# Mutating a nanobody against a bacterial protein

The target is the large polyvalent protein associated domain-containing protein from Bacteria.

Target sequence: MSADGKKKYKIRHAAQQVAQRVKEDYPQVKTEIDFETIEAGEDAYVWITVDTPDLIDDVRAAACNYAGDFWEAEDIFIVPRMR

Starting nanobody, numbered sequentially along the chain: QVQLVESGGGLVQAGGSLRLSCAASGFISSFQINYWYRQAPGKEREWVAAISSAGGLTRYADSVKGRFTISRDNAKNTVYLQMNSLKPEDTAVYYCNVDDYGSTGGDEHYWGQGTQVTVSA

The predicted pose of the binder on its target:
């Protein structure tokens, strides 16, 4: 596996982990991983649909913490997007 | 609405240094990422650096690692790009950008109008 392929695998895994951890904390949310609409310098979006408006800030904070762990530990830049 | 104004560009000899500033006004949430991008004539826009809202996490394009440093002063709502060891290939219009992912909905990117950096051989 090339160095680029190893990076892409790590990015996919990080995005999946962020999404999974958010769903573990908030089972009612829906997530979608997006590698297509990102801007240059971003690695992936995790789109998070929250049907309960009162929870949006809590969900956003949790998702950003999980994403920040991957940025800090592995230089993988996952961006949570709320909708 | 966020407004971004870049400053600090200019003409400099190769090997020289410049510091760019990006001053923000308007409402900015606590969940944002600040970026620097650049675009040379006839080329696609290129990402340069990113910094988290708290300022503890940074990221750089490979072409500028070790030469450029992104930083922020939250009291002034200003993001900086210190550019050292400048090369002619760094010549471009530099744009700051804010991705305010603390808001709901789609593309919440805000762009400045840019500042020209020209590096002579």
């Amino acid at each position: 596996m090339s160095a680029d392929g190893k990076k892409k695998y790590k990015i996919r895994h990080a995005a999946q982990q962020v999404a999974q951890r958010v769903k573990e904390d908030y089972p009612q949310v829906k997530t979608e991983i997006d590698f297509e609409t990102i801007e240059a310098g971003e690695d992936a979006y995790v789109w998070i649909t929250v049907d309960t408006p009162d929870l949006i800030d809590d969900v956003r904070a949790a998702a950003c913490n999980y994403a920040g762990d991957f940025w800090e530990a592995e230089d993988i830049f996952i961006v949570p997007r709320m909708r | 609405q966020v407004q971004l104004v870049e400053s600090g560009g200019g003409l400099v000899q190769a090997g020289g240094s410049l510091r760019l500033s990006c001053a923000a006004s308007g409402f900015i949430s606590s969940f944002q990422i600040n970026y620097w991008y650049r675009q040379a004539p006839g080329k696609e826009r290129e990402w340069v650096a990113a910094i988290s809202s708290a300022g503890g996490l940074t990221r750089y394009a490979d072409s500028v690692k070790g030469r450029f440093t992104i930083s922020r002063d939250n009291a002034k709502n200003t993001v900086y790009l210190q550019m050292n060891s400048l090369k002619p290939e760094d010549t471009a219009v530099y744009y700051c950008n804010v991705d305010d992912y603390g808001s709901t909905g789609g593309d919440e990117h805000y762009w400045g109008q840019g500042t020209q950096v020209t590096v002579s051989a």

All structures and outcomes here are computed predictions, and none has been checked by experiment.

## S103W

Ser103, in the binder's CDR3, only grazes target Arg60. Is binding predicted to survive S103W intact?

Yes, intact but no better, so the starting design remains the incumbent. Tryptophan also just brushes Arg60, suggesting that its extra bulk finds little to grip.

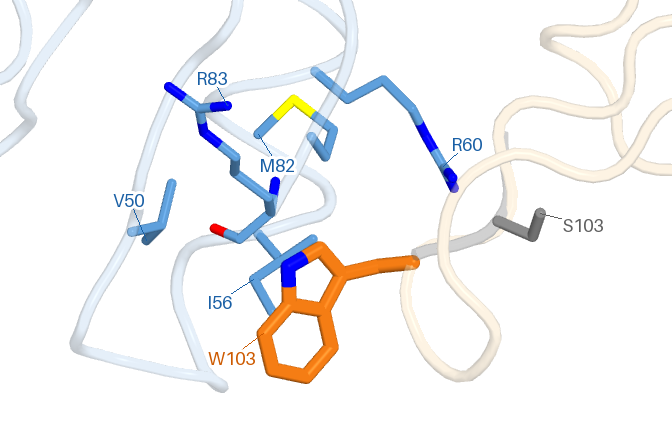
S103W, with the old side chain in gray, the new in orange, and target residues including Ile56, Arg60 and Met82 in blue. These views use one predicted model apiece and draw its polar contacts as dashes; the description keeps to bonds found in a majority of the models.

## S103P, G106P and H109E

These CDR3 residues touch the target lightly: Ser103 at Arg60, Gly106 at Arg81, and His109 at Glu39 and Arg81. Would S103P, G106P and H109E make the binder better?

Probably not; it looks worse, and the incumbent stays. The variant cannot be placed reliably on the target. Two prolines may restrict the loop too much, but no single mutation can be blamed.

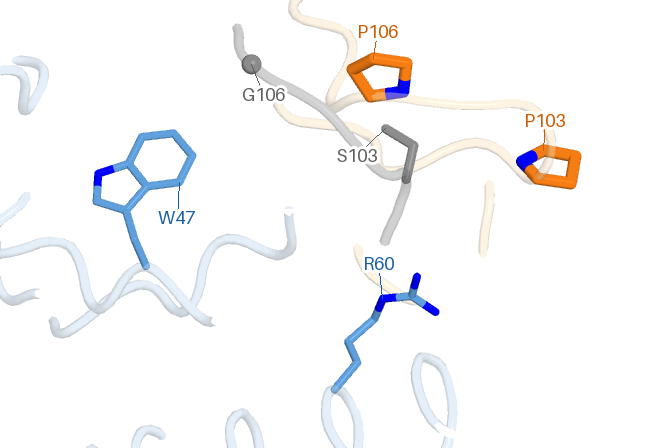
G106P and S103P laid onto the incumbent's pose, with target Trp47 and Arg60.

## S52G, L57F and G106S

In CDR2, Ser52 and Leu57 rest against target Trp71, with Leu57 also reaching target Glu72. In CDR3, Gly106 skims target Arg81. How do S52G, L57F and G106S look for binding?

Poor; predicted binding deteriorates, and the variant is dropped. Its contacts are uncertain, though removing one side chain and enlarging another could spoil the fit around Trp71.

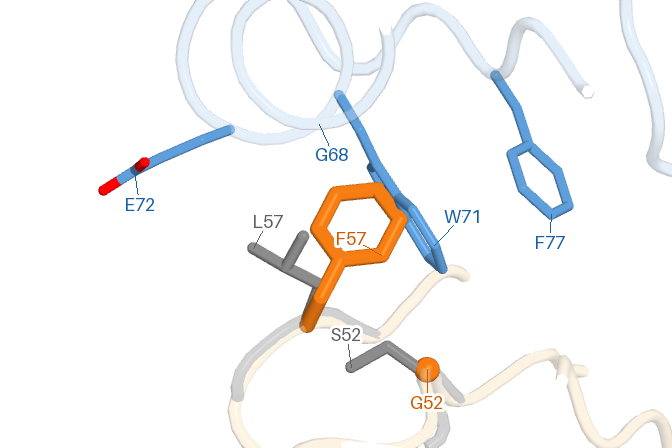
L57F and S52G laid onto the incumbent's pose, near target Trp71 and Glu72.

## R59H, Y101I and D107E

CDR2's Arg59 forms salt bridges with target Asp43 and Asp75, hydrogen-bonds to the Gly41 backbone and lies against Phe77, close to the like-charged Lys7. In CDR3, Tyr101 contacts target Val79 and Arg81, and Asp107 brushes that same arginine. Is the R59H, Y101I and D107E variant predicted to improve on the incumbent?

No, it is a step backward, with no dependable binding geometry. Histidine, shorter and mostly neutral, probably cannot replace the salt bridges, although losing the tyrosine ring may also matter.

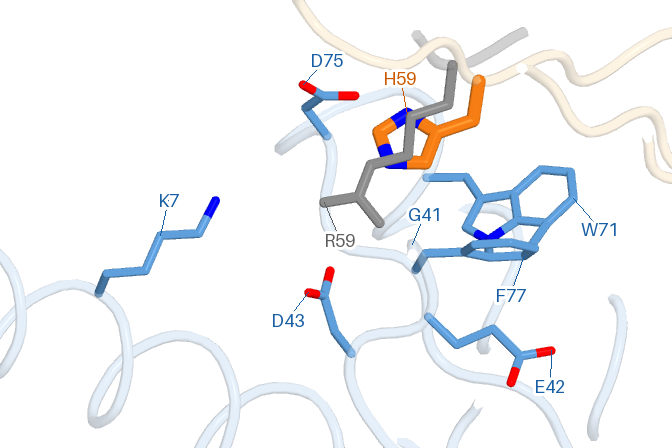
R59H among target Gly41, Asp43, Asp75 and Phe77.

## F31Y and D99L

CDR1's Phe31 leans on Arg60, Ala61 and Cys64 of a target helix, while CDR3's Asp99 sits near another negative charge, target Glu42. Does modelled binding survive F31Y and D99L?

Yes, and it improves, so both mutations are carried forward. Tyr31 rests on target Cys64, Leu99 grazes target Val79, and binder Tyr37 gains a hydrogen bond to target Glu39. Relief of charge repulsion is a plausible reason, but neither mutation is tested alone.

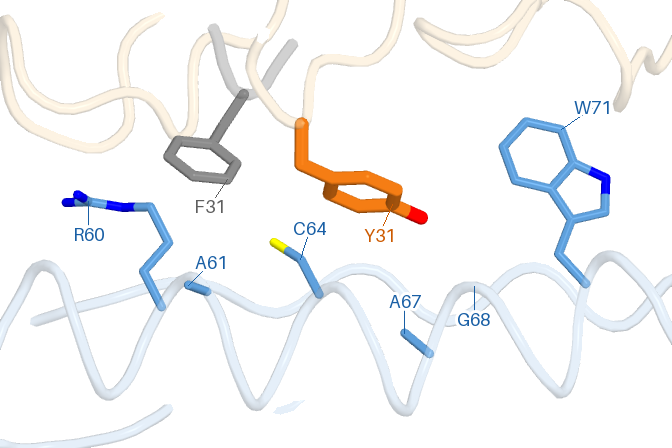
F31Y beside target Arg60, Ala61 and Cys64.

## T58G and R59Y

CDR2's Thr58 makes slight contact with target Trp71, and its neighbour Arg59 pairs with target Asp43 and Asp75. Would T58G and R59Y make the binder better?

Probably not; it looks far worse and is discarded. No trustworthy complex emerges. Tyrosine lacks the charge to pair with the aspartates, and glycine may loosen the adjoining backbone.

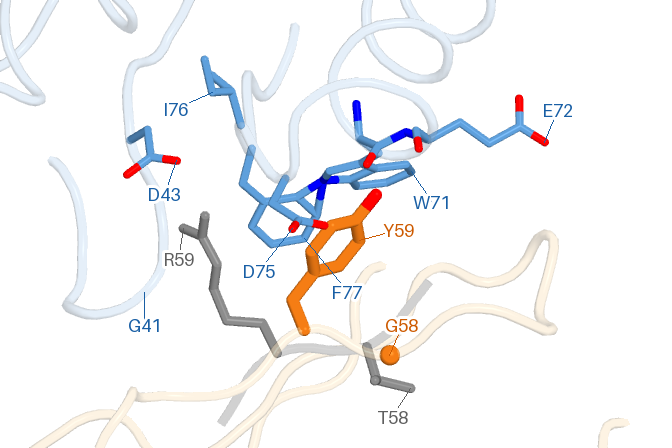
R59Y and T58G near target Asp43, Trp71 and Asp75.

## Y35R

CDR1's Tyr35 hydrogen-bonds to target Glu42 and lies against target Phe77. How does Y35R look for binding?

Unremarkable, with predicted binding about unchanged, so Tyr35 stays. Arg35 forms a salt bridge with Glu42, but binder Tyr37 loses its bond to target Glu39, and binder Tyr101 trades target Cys64 for Arg81. The gains and losses appear to cancel.

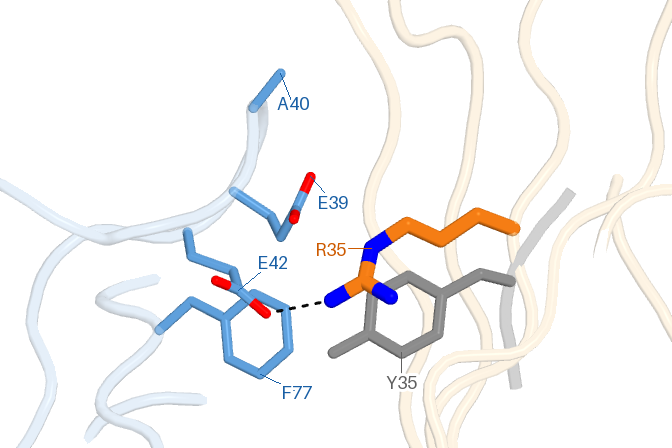
Y35R with target Glu39, Ala40, Glu42 and Phe77.

## L57I

CDR2's Leu57 covers target Trp71 and Glu72. Is the L57I variant predicted to be an improvement on the incumbent?

No, they are roughly equal, and leucine is retained. Ile57 packs against Trp71 alone, while binder Tyr35 picks up target Glu39. Either aliphatic side chain seems to suit the tryptophan.

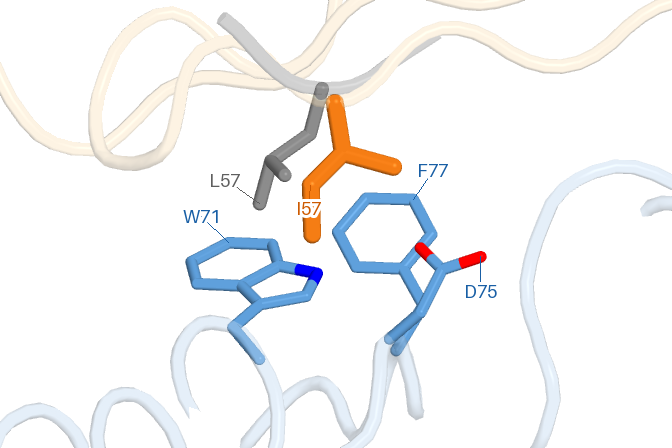
L57I near target Trp71, Asp75 and Phe77, with the old binder laid onto the new pose.

## R59S, Y101K and G102K

Binder Arg59 holds the target's two aspartates. In CDR3, Tyr101 and Gly102 make backbone hydrogen bonds to target Arg60, and Tyr101 also lies against target Arg60, Cys64 and Val79. Is binding expected to survive R59S, Y101K and G102K?

No, predicted binding weakens greatly, and the incumbent stands. The variant's placement is unresolved. Serine presumably gives up the salt bridges, while the lysines could be repelled by Arg60.

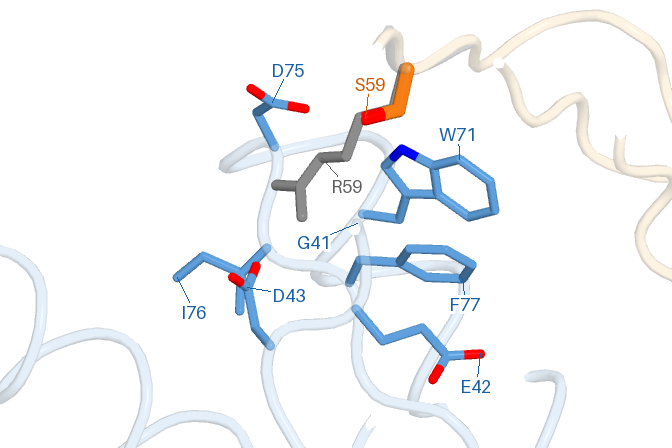
R59S laid onto the incumbent's pose, near target Asp43, Asp75 and Phe77.

## G105F

CDR3's Gly105 has no lasting contact with the target. Would G105F make the binder better?

Probably not; it looks unchanged, and glycine stays. Phenylalanine finds no stable partner either, which may explain why the ring adds nothing. Binder Tyr37 loses its bond to target Glu39 at little apparent cost.

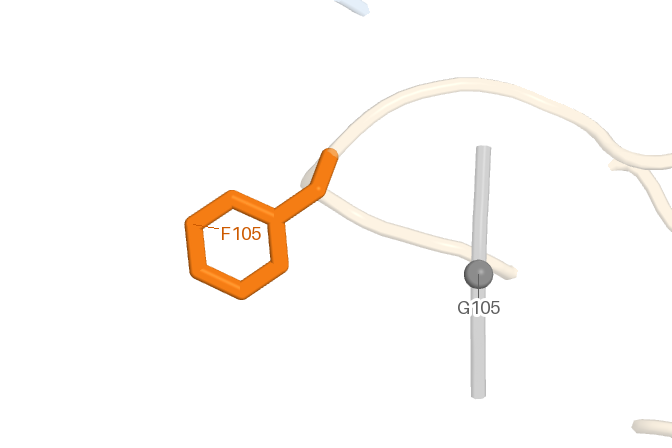
G105F, with the old binder laid onto the new pose and no target residue close enough to draw.

## Y35L and L57Y

Binder Tyr35 engages target Glu42 and Phe77, and binder Leu57 meets target Trp71 and Glu72. How do Y35L and L57Y look for binding?

Poor; computed binding deteriorates, and neither is kept. There is no clear pose to inspect, but leucine cannot hydrogen-bond through its side chain to Glu42, and a ring at position 57 may crowd the target helix.

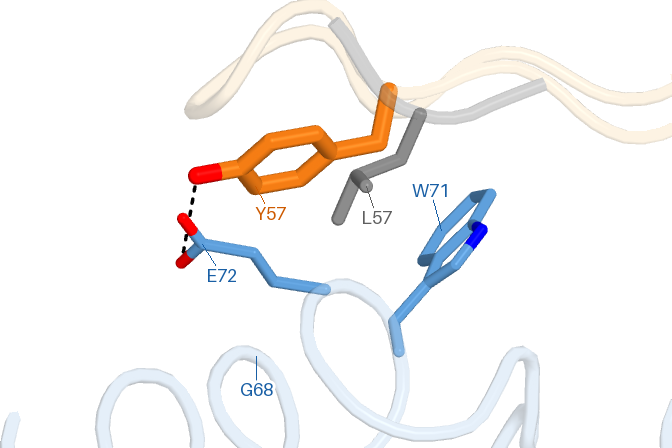
L57Y beside target Gly68, Trp71 and Glu72.

## I33K and G105L

CDR1's Ile33 sits against target Phe77, whereas binder Gly105 has no regular partner. Is the I33K and G105L variant predicted to beat the incumbent?

No, it is a step backward, and its docking is uncertain. Since position 105 tolerates phenylalanine, the likelier cause is a charged lysine facing the nonpolar Phe77 ring.

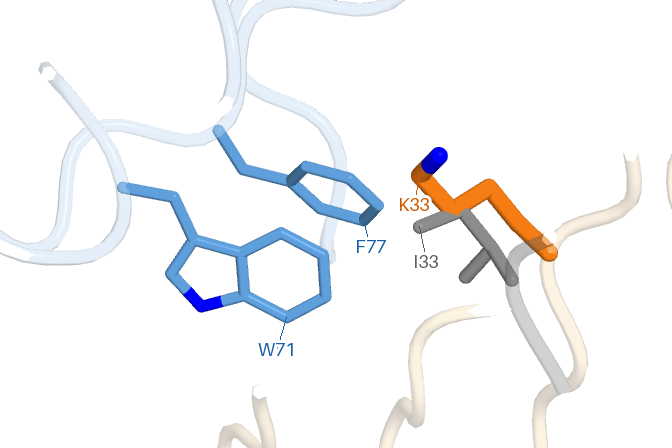
I33K with target Trp71 and Phe77.

## Y35F and R59T

Binder Tyr35 and Arg59 both touch target Phe77; the first also bonds to target Glu42, the second to Gly41, Asp43 and Asp75. Does modelled binding survive Y35F and R59T intact?

No, it weakens sharply, and the variant is rejected. It settles into no convincing orientation. Removing the hydroxyl and the positive charge together probably leaves these target acids without partners.

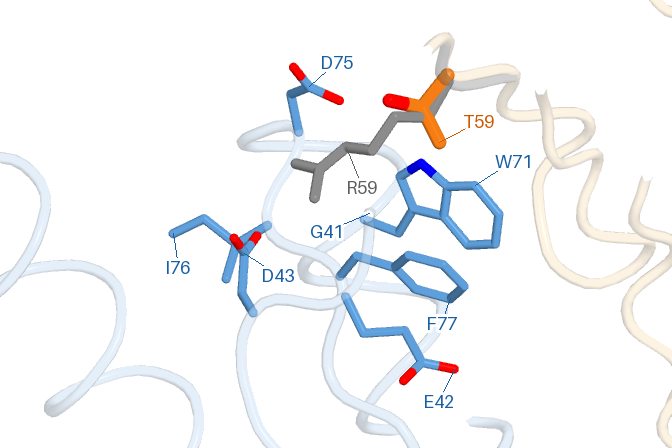
R59T laid onto the incumbent's pose, near target Glu42, Asp43 and Asp75.

## G55R

CDR2's Gly55 makes no consistent contact with the target. Would G55R make the binder better?

Probably, yes, and by a large predicted margin, making this the new incumbent. Arg55 forms salt bridges with target Asp69 and Glu72, hydrogen-bonds to the backbones of Asn65 and Gly68, and lies along Gly68 and Asp69. Its long, positive side chain appears to exploit an underused acidic patch.

The pose also shifts. Binder Ala50 meets target Phe77, and binder Asp107 bonds backbone to backbone with target Met82. Binder Tyr37, Tyr101 and Gly102 lose their respective links to target Glu39, Cys64 and Arg60.

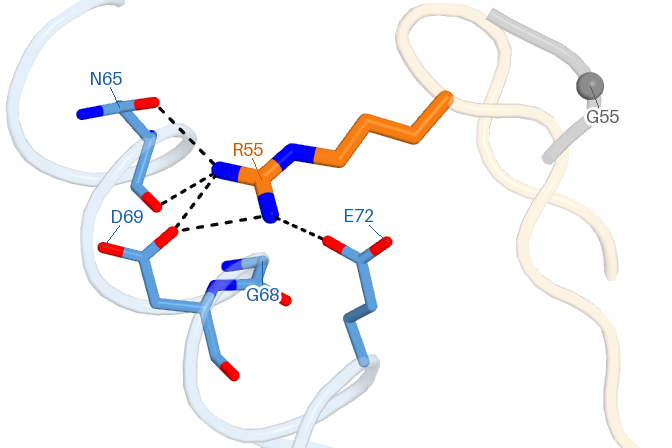
G55R with target Asn65, Gly68, Asp69 and Glu72, the old binder laid onto the new pose.

## G102P, T104G and H109T

In CDR3, Gly102 and Thr104 now lack stable target contacts, and His109 just reaches target Arg81. How do G102P, T104G and H109T look for binding?

Promising: predicted binding improves, and all three are carried forward. Pro102 grazes target Asp57, Gly104 makes a backbone hydrogen bond to it, and Thr109 brushes Arg81. Binder Tyr101 gains packing with target Cys64 and Met82 and a hydrogen bond to the Pro80 backbone, although binder Asp107 loses a salt bridge with target Arg60. Together, the mutations may reshape the loop and seat Tyr101 better.

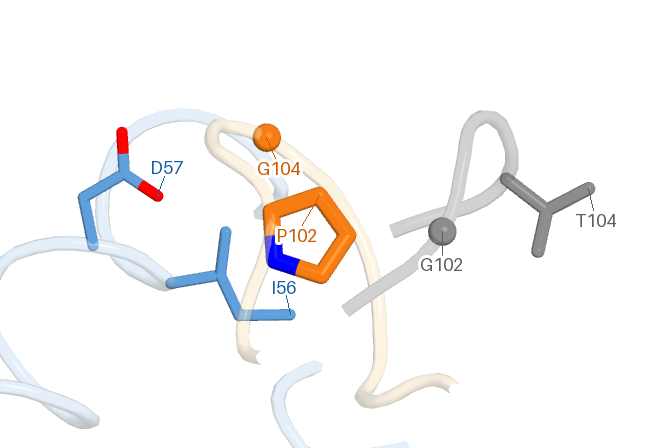
T104G and G102P near target Ile56 and Asp57, with the old binder laid onto the new pose.

## R59F, L99V and Y101R

Binder Arg59 still bridges the target aspartates, Leu99 now rests on target Arg81, and Tyr101 nestles among target Arg60, Cys64, Pro80 and Met82. Is the R59F, L99V and Y101R variant predicted to improve on the incumbent?

No, it is a long step backward and yields no credible pose. Phenylalanine cannot form salt bridges, and arginine at 101 would bring positive charge toward target Arg60; either could contribute.

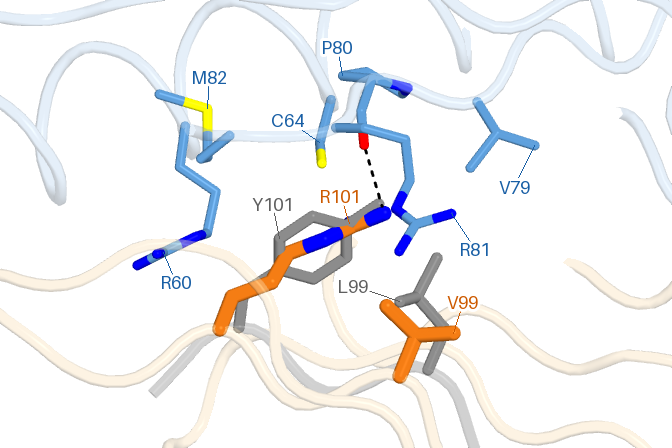
Y101R and L99V among target Arg60, Cys64, Arg81 and Met82.

## S52A, R55T and R59S

In CDR2, Ser52 touches target Trp71, Arg55 pairs with target Asp69 and Glu72, and Arg59 with target Asp43 and Asp75. Is binding predicted to survive S52A, R55T and R59S intact?

No, it weakens, so the incumbent stays. Ala52 and Ser59 both contact Trp71, but Thr55 holds nothing steadily. Binder Tyr37 gains a bond to the target's Ala40 backbone, while binder Ile33 and Tyr101 lose target Val79 and Cys64, respectively. Losing the salt bridges of both arginines is the likeliest explanation.

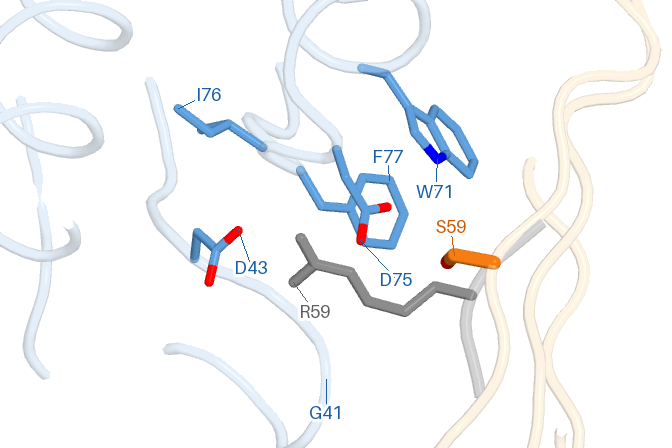
R59S near target Asp43, Trp71, Asp75 and Phe77.

## S52N, A54D and S103P

In CDR2, Ser52 lies against target Trp71 and Ala54 has no firm contact; CDR3's Ser103 now hydrogen-bonds to target Asp57. Would S52N, A54D and S103P make the binder better?

Probably, yes; predicted binding improves, and the variant becomes the incumbent. Asn52 still meets Trp71, Asp54 finds no steady partner, and Pro103 only skims Asp57. These contacts do not explain the gain.

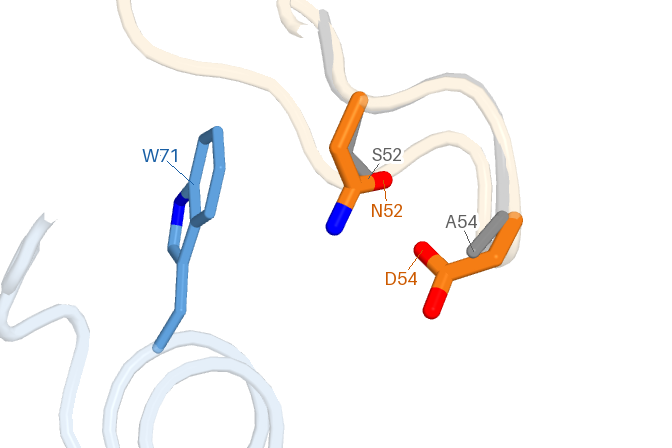
S52N and A54D with target Trp71.

## What this target wants from a binder

The best design overall carries F31Y, S52N, A54D, G55R, D99L, G102P, S103P, T104G and H109T. It is predicted to bind far better than the starting nanobody, with a confidently modelled interface.

Its sequence: QVQLVESGGGLVQAGGSLRLSCAASGFISSYQINYWYRQAPGKEREWVAAINSDRGLTRYADSVKGRFTISRDNAKNTVYLQMNSLKPEDTAVYYCNVLDYPPGGGDETYWGQGTQVTVSA

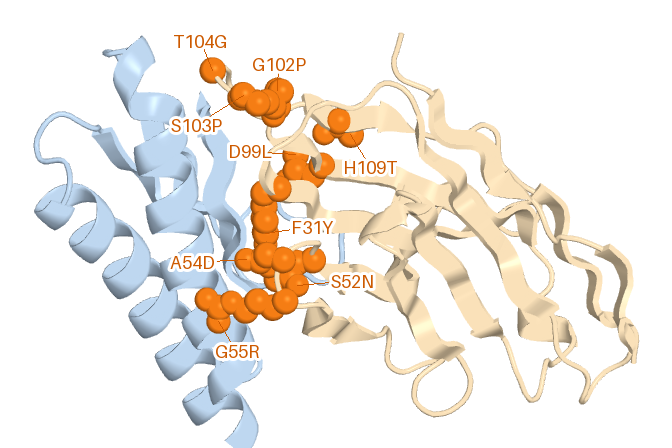
The whole final complex, with the target pale blue, the binder pale orange and the side chains that differ from the start as orange spheres.

The predictions favor two CDR2 arginines facing the target's acids: Arg55 for Asp69 and Glu72, and Arg59 for Asp43 and Asp75. G55R alone brings a large gain. Every variant that replaces Arg59 fares worse, although each carries other mutations too.

They also favor nonpolar packing, with binder Ile33 on target Phe77 and Val79, and leucine or isoleucine at 57 on target Trp71. Binder position 35 suits a hydrogen-bond donor for target Glu42, either tyrosine or arginine. Binder Tyr31 and Tyr101 supply aromatic packing around target Arg60, and uncharged Leu99 meets target Arg81. Further along CDR3, Gly104 and Asp107 use their backbones to hold target Asp57 and Met82.

On the evidence of combined mutations, the predictions argue against removing either arginine, or placing lysine at 33, an aromatic ring at 57, a nonpolar residue at 35 or a positive charge at 101. Extra bulk at 103 or 105, where it finds little target surface, brings no predicted benefit.